# Nanobody swaps against an archaeal PepSY domain-containing protein

The target was a PepSY domain-containing protein from Candidatus Bathyarchaeota archaeon.

Target sequence, possibly a single domain: MTRVIWGRYEQAYEAIHNAILSSITSAPEGKRITRIELEWNADKSLKTLKAFENDELLFTLNFAWNPDGTLKTISRTE

Starting nanobody, numbered sequentially along the chain: QVQLQESGGGLVQAGGSLRLSCAASGYLFFLLIIGWYRQAPGKEREFVAAILFFGPTKYADSVKGRFTISRDNAKNTVYLQMNSLKPEDTAVYYCAASLYISSSPDYWGQGTQVTVSS

A model of the two together, with the target as the first chain:
């Protein structure tokens, strides 16, 4: 029994993880992500993920959450 | 290439505590779903705890309330704090990692022995 079963939120966790993975693996042409910075809301939900090549910001993912704690949107800015 | 190195195992009396560490190396460490598994003599390897880089954790029922998984992304390290240890917790503990949430781990550490004496 080696596969983790995350319970009723597994699909939401998978969507979040896949969106982040897809954004990271689609780094701008000729760029390589070397550093990730995370910012958290006061309630410890994820607010932003910033991907860098050294000191150069490549993109930001912004997370919005519903009042019930479920994920609402993920948006990318460059 | 991902490499995982466990440390912190040992002998402890029942009711005691230990903290296991899993140092990870490799590109994109923060994306790894990192967890702890254990194998007692004569038993199948079983899940203990796992953590996603954005917060969510999962525990086996047998360890809920006693064990805590956490991560320190600055040190590329995941911890398993084990409290209120019981002889039944005696096992080799493995750190393991996967890149995908719904997958079995692809990378395994060498294991660290935890022995809980009565």
């Amino acid at each position: 029994m080696t596969r983790v079963i995350w319970g009723r939120y597994e699909q939401a966790y998978e969507a979040i993880h896949n969106a982040i993975l897809s954004s990271i693996t689609s780094a701008p042409e000729g760029k390589r992500i070397t550093r990730i910075e995370l910012e958290w809301n006061a309630d410890k939900s994820l607010k932003t993920l910033k991907a860098f090549e050294n000191d150069e910001l490549l993109f930001t993912l912004n997370f919005a959450w519903n009042p019930d704690g479920t994920l609402k949107t993920i948006s990318r800015t460059e | 290439q991902v490499q995982l190195q466990e440390s912190g195992g040992g002998l402890v009396q029942a009711g005691g505590s230990l903290r296991l560490s899993c140092a990870a190396s490799g590109y994109l460490f923060f994306l790894l779903i990192i967890g702890w598994y254990r194998q007692a003599p004569g038993k199948e390897r079983e899940f203990v705890a796992a953590i996603l880089f954005f917060g969510p954790t999962k525990y086996a029922d047998s360890v809920k309330g006693r064990f805590t998984i956490s991560r320190d992304n600055a040190k590329n390290t995941v911890y398993l704090q084990m409290n209120s240890l019981k002889p039944e917790d005696t096992a080799v503990y493995y750190c393991a990692a996967s890149l995908y949430i719904s997958s079995s781990p692809d990378y395994w550490g060498q294991g660290t022995q935890v022995t809980v004496s009565s």

All structures and binding outcomes here were computed, and none was tested by experiment.

## 1. I101L

Applied to the starting binder, I101L was predicted to benefit binding. In CDR3, I101 had rested against target W6, Y13, E14 and H17. Leucine kept W6 and Y13 and traded the other two for E10, while the backbone of binder L31 gained a hydrogen bond to target Y13. Branching farther from the backbone may have suited this helix face better. The candidate became the incumbent.

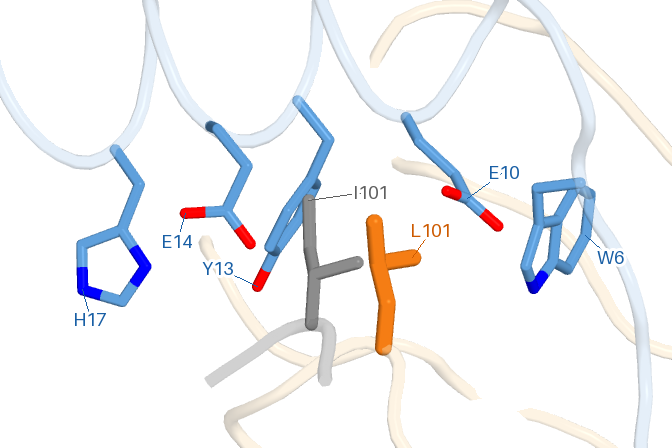
I101L among target W6, E10, Y13, E14 and H17, with the old side chain gray, the new one orange and target residues blue. These views use one predicted model apiece and draw its polar contacts as dashes; the text follows the consensus of the predictions, so the two can differ.

## 2. S98F/S104T

S98F/S104T likely made the binder tighter than the incumbent. Neither CDR3 serine had held a steady contact, whereas F98 met target V4 and T104 met target M1 and R3. Binder Y37 also gained a hydrogen bond to the target's T2 backbone. Extra nonpolar surface along the target's N-terminal segment plausibly helped, though neither swap was isolated. Both were carried forward.

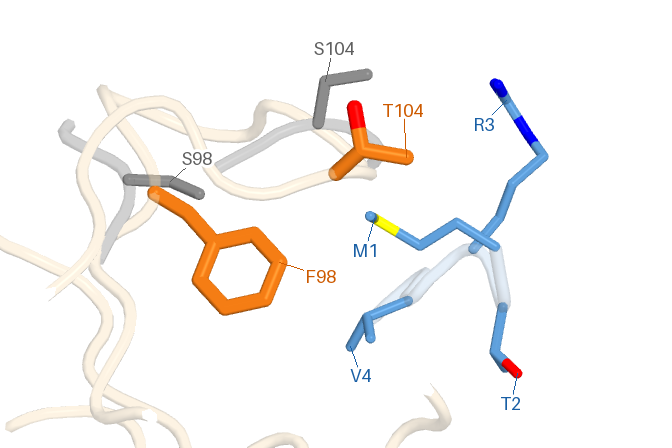
S98F/S104T beside target M1, T2, R3 and V4.

## 3. S103I

Modelled with the target, the S103I variant seemed no different as a binder. In CDR3, isoleucine gave up serine's hydrogen bond to target R3, still lay against that residue and added packing on target V4. The backbone-to-backbone hydrogen bond with V4 survived. The polar loss and nonpolar gain may have cancelled, and the incumbent stayed.

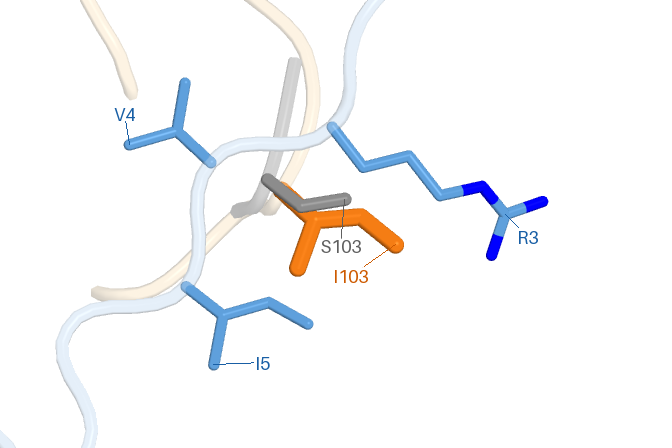
S103I beside target R3, V4 and I5.

## 4. L52F

What L52F did to predicted binding was reduce it sharply. L52, in CDR2, had fitted against target W6 and Y9, but the phenylalanine variant could not be placed reliably on the target. The space beside those aromatics may have been too tight for another ring. Leucine was kept.

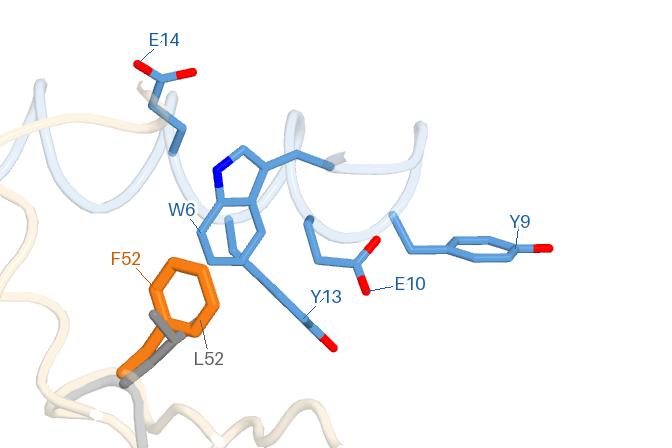
L52F with target W6, Y9, E10, Y13 and E14.

## 5. L28V

L28V was a large predicted loss for binding. In CDR1, leucine had reached I24 on the target helix, while valine held no lasting contact, probably because it was too short. Binder L52, N73 and F98 also lost contacts, suggesting that the effect spread across the interface. The swap was dropped.

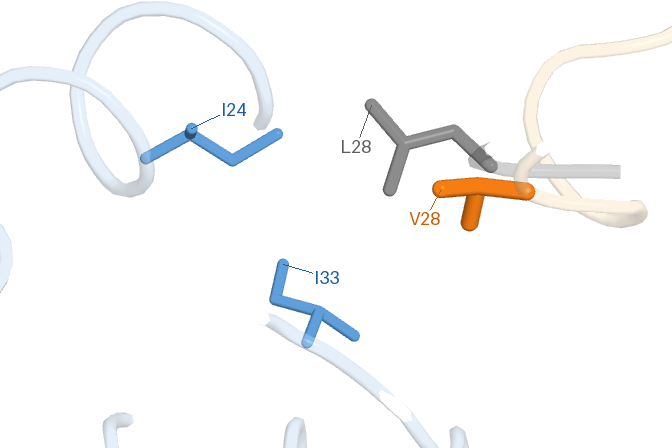
L28V near target I24 and I33.

## 6. F54I

Applied to the incumbent, F54I was predicted to be highly detrimental to binding. The CDR2 phenylalanine had nestled among target A12, Y13, I16, L46 and W65, and without it no dependable complex emerged. Isoleucine is also hydrophobic, but presumably could not fill this pocket as a broad, flat ring did. F54 stayed.

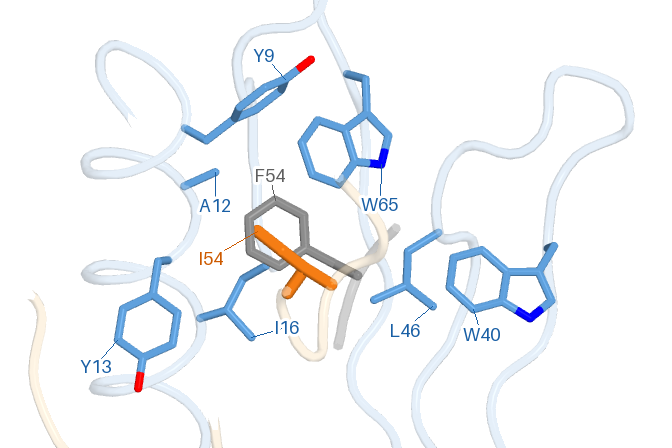
F54I overlaid on the earlier design's pose, among target A12, Y13, I16, L46 and W65.

## 7. F30L

F30L likely made the binder looser than the incumbent. In CDR1, F30 had bridged I20 on the target helix and I33 and I36 on its strands. Leucine held only I36, and a new contact between binder L31 and target L21 evidently did not compensate. The smaller side chain seemed unable to span the patch, and the swap was rejected.

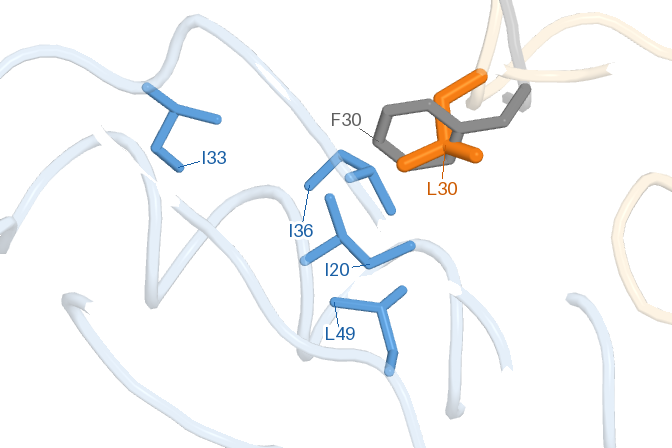
F30L with target I20, I33, I36 and L49.

## 8. L52R/G55V

The L52R/G55V variant appeared a far weaker binder in the model, with no trustworthy placement on the target. In CDR2, L52 had leaned on target W6 and Y9, while G55 only grazed target W40. A long, charged arginine may have crowded the aromatics, or valine may have strained a loop that needed glycine's flexibility. The two effects could not be separated, and neither swap was kept.

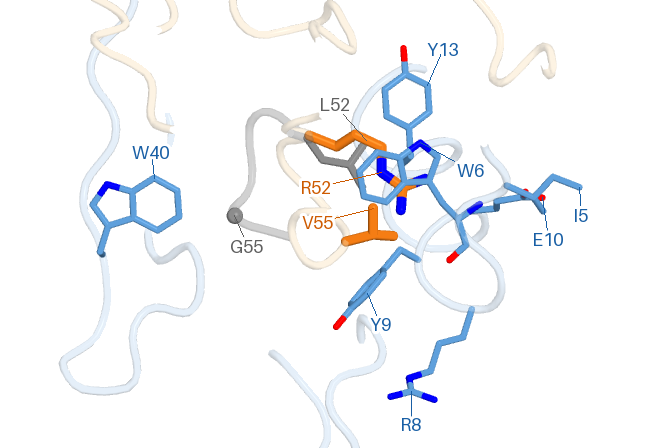
L52R/G55V superimposed on the earlier design's pose, near target W6, Y9 and W40.

## 9. A50Y/L52N

The predicted effect of A50Y/L52N was to reduce binding. In CDR2, Y50 added target V4 to alanine's contact with W6. N52 stayed against target W6, hydrogen-bonded to its backbone and exchanged Y9 for Y13. However, the binder shifted, losing the hydrogen bonds from its L31 to target Y13 and from its Y37 to target T2. The new local contacts may have come at the cost of the overall fit, and the incumbent stood.

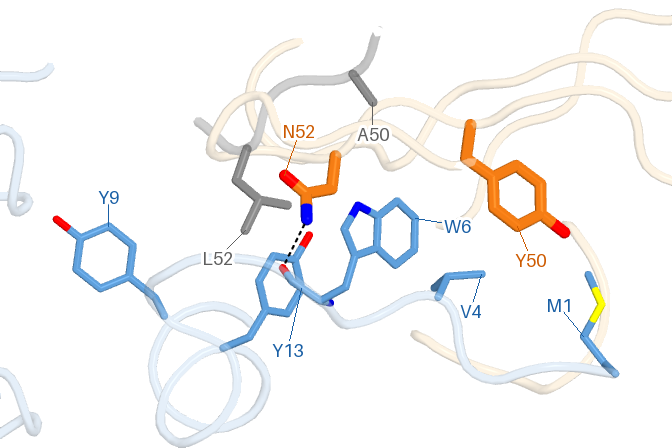
A50Y/L52N with target V4, W6, Y9 and Y13.

## 10. L31Y/F54L/Y100I

L31Y/F54L/Y100I was a heavy predicted loss for binding, and the complex could not be modelled with confidence. All three original residues had touched the target helix: L31 at Y13, H17 and I20, F54 in the pocket beside I16, and Y100 at Y13 and H17. Losing the F54 ring was a plausible cause after candidate 6, but this combination could not establish that. All three swaps were discarded.

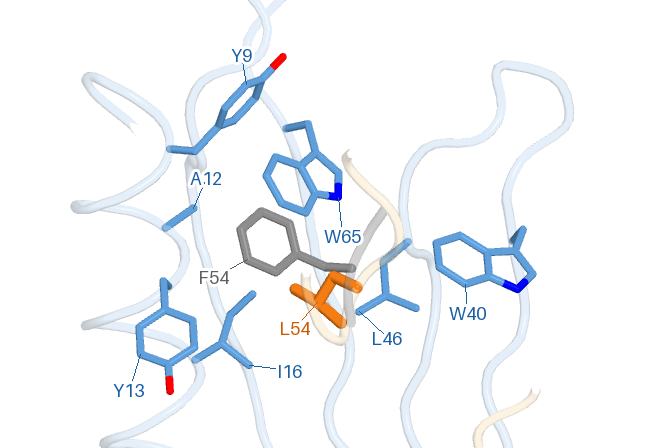
F54L from this candidate, laid onto the earlier design's pose among target A12, Y13, I16, L46 and W65.

## 11. F54L

Applied alone, F54L was predicted to be severely detrimental to binding. No reliable pose remained once leucine replaced the ring in the target pocket lined by Y13, I16, L46 and W65. This swap was therefore enough to account for candidate 10. Leucine and isoleucine fared alike, suggesting a need for aromatic size and shape, and F54 was retained.

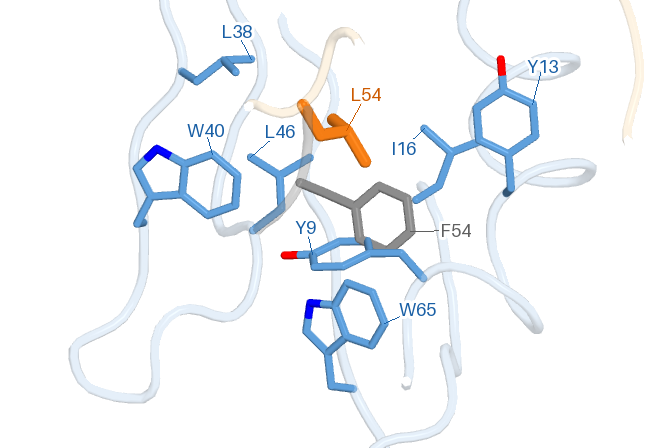
F54L with target Y13, I16, W40, L46 and W65.

## 12. K58E

K58E likely made the binder much looser than the incumbent. In CDR2, lysine had hydrogen-bonded to the backbone of target I5 and lain against W6. Glutamate kept only the W6 contact, and binder Y37 lost its hold on target M1 and T2. A carboxylate cannot donate a hydrogen bond as lysine does, which may have loosened the grip on the target's N-terminal segment. Lysine stayed.

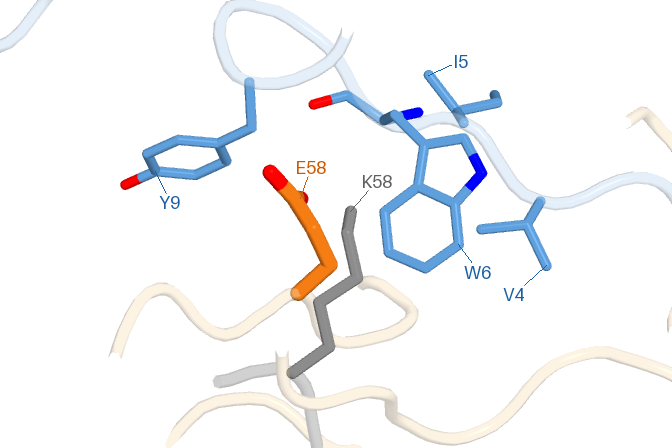
K58E beside target V4, I5, W6 and Y9.

## 13. D106R

In the modelled complex, the D106R variant seemed a stronger binder. Neither aspartate nor arginine at this CDR3 position steadily touched the target. Elsewhere, binder Y27 gained target R32, while binder P56 and N73 each lost a contact. These changes did not clearly explain the result. The candidate became the incumbent.

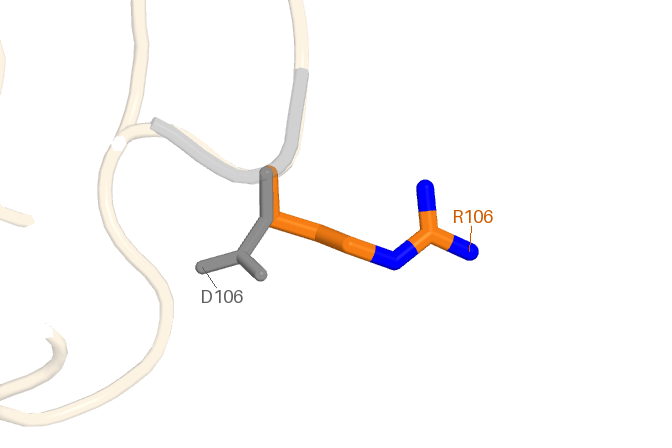
D106R, with no target residue close enough to be drawn.

## 14. I51R/T104N

What I51R/T104N did to predicted binding was cut it steeply, leaving no credible pose. I51 in CDR2 had only brushed target W6, and T104 in CDR3 had rested on target M1 and R3. Position 51 usually points into a nanobody's core, so arginine may have disturbed CDR2, although asparagine could also have weakened the packing at 104. Both swaps were dropped.

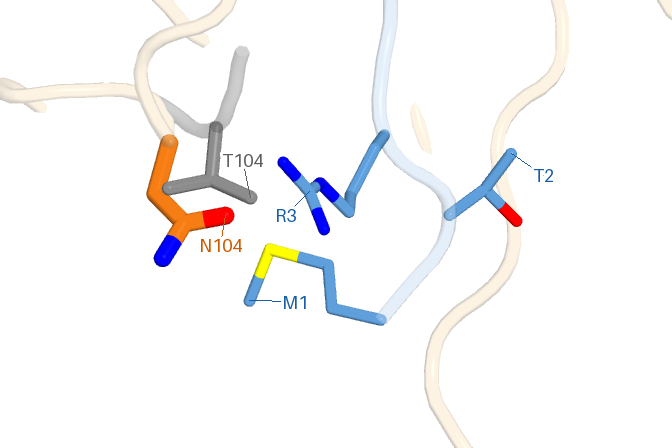
T104N overlaid on the earlier design's pose, beside target M1, T2 and R3.

## 15. I34V/F54L/F98S

I34V/F54L/F98S was a major predicted loss for binding, again without a well-defined complex. I34 in CDR1 had made no steady contact, F54 had filled its pocket and F98 had covered target V4. F54L had done comparable damage alone, so little could be inferred about the other two swaps. The incumbent was unchanged.

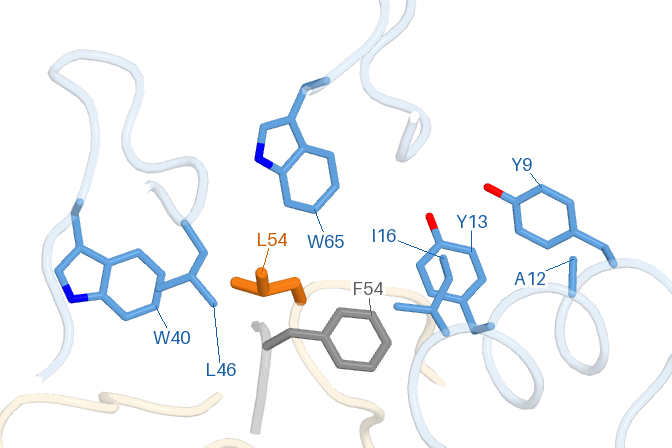
F54L among target Y9, A12, Y13, I16, L46 and W65.

## 16. I33P/L99K/S103I

Applied to the incumbent, I33P/L99K/S103I was predicted to benefit binding. In CDR1, P33 kept isoleucine's contact with target Y13 but lost W6. In CDR3, position 99 had no steady contact before or after, and I103 again traded a hydrogen bond to target R3 for packing on V4. Binder Y27 gained a hydrogen bond to the backbone of target I33.

Proline may have stiffened CDR1, and lysine may have suited an exposed site. S103I had been neutral on an earlier incumbent, but no single swap could be credited. All three were carried forward.

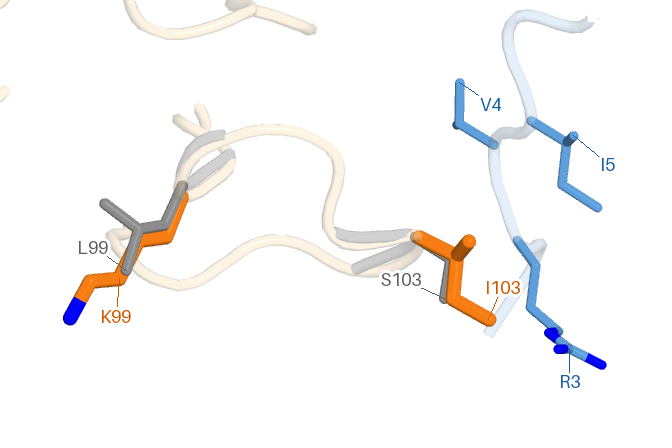
S103I and L99K, with target R3, V4 and I5.

## 17. F30M

F30M likely made the binder far looser than the incumbent. Phenylalanine had covered target I20 and I36, whereas methionine made no persistent contact. Its CDR1 neighbours Y27, L28 and L31 each lost a contact too. Together with F30L, this suggested that a rigid ring steadied the loop on the hydrophobic patch. F30 was kept.

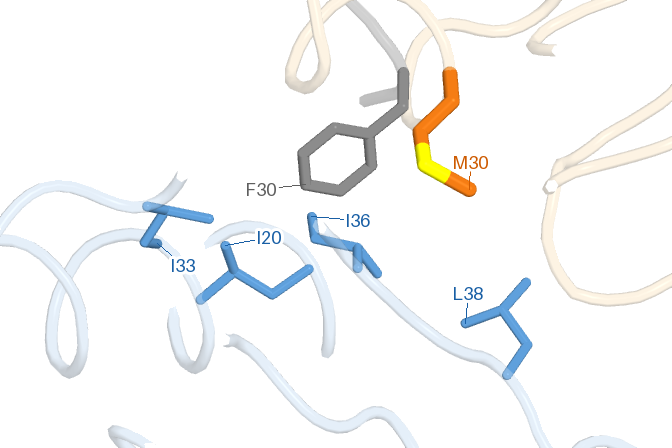
F30M near target I20, I33, I36 and L38.

## Final design

The best design was candidate 16, carrying I33P/S98F/L99K/I101L/S103I/S104T/D106R. It was predicted to bind far better than the starting nanobody, with a confidently modelled interface.

Final sequence: QVQLQESGGGLVQAGGSLRLSCAASGYLFFLLPIGWYRQAPGKEREFVAAILFFGPTKYADSVKGRFTISRDNAKNTVYLQMNSLKPEDTAVYYCAAFKYLSITPRYWGQGTQVTVSS

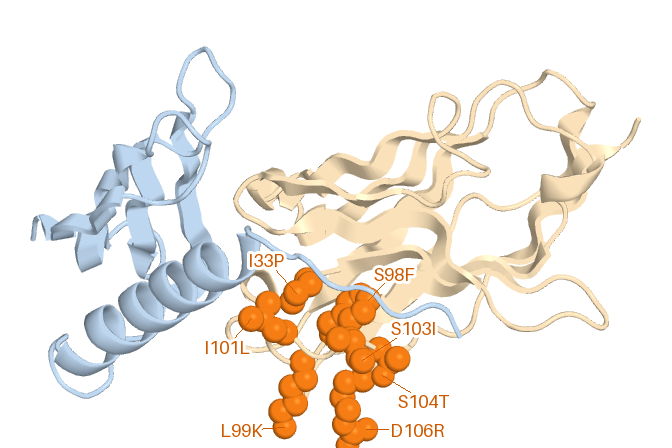
The whole final complex, with the target pale blue, the binder pale orange and side chains that differ from the start as orange spheres.

## What the predictions favored

The predictions favored aromatic rings at two binder positions: F54 in the pocket formed by target A12, Y13, I16, L46 and W65, and F30 over target I20 and I36. Leucine was preferred at 28 near target I24 and I33, at 52 against target W6, and at 101 on the target helix.

Along the target's N-terminal segment, the favored design paired packing from F98, I103 and T104 with hydrogen bonds from binder Y37, I103 and K58 to the backbone of target T2, V4 and I5. Binder positions 99 and 106 accepted positive charges without touching the target steadily.

The swaps to avoid, by these predictions, were non-aromatic replacements at 30 or 54, a shorter side chain at 28, a bulkier one at 52 and an acid at 58. Extra local contacts did not pay when the pose shifted and established hydrogen bonds were lost.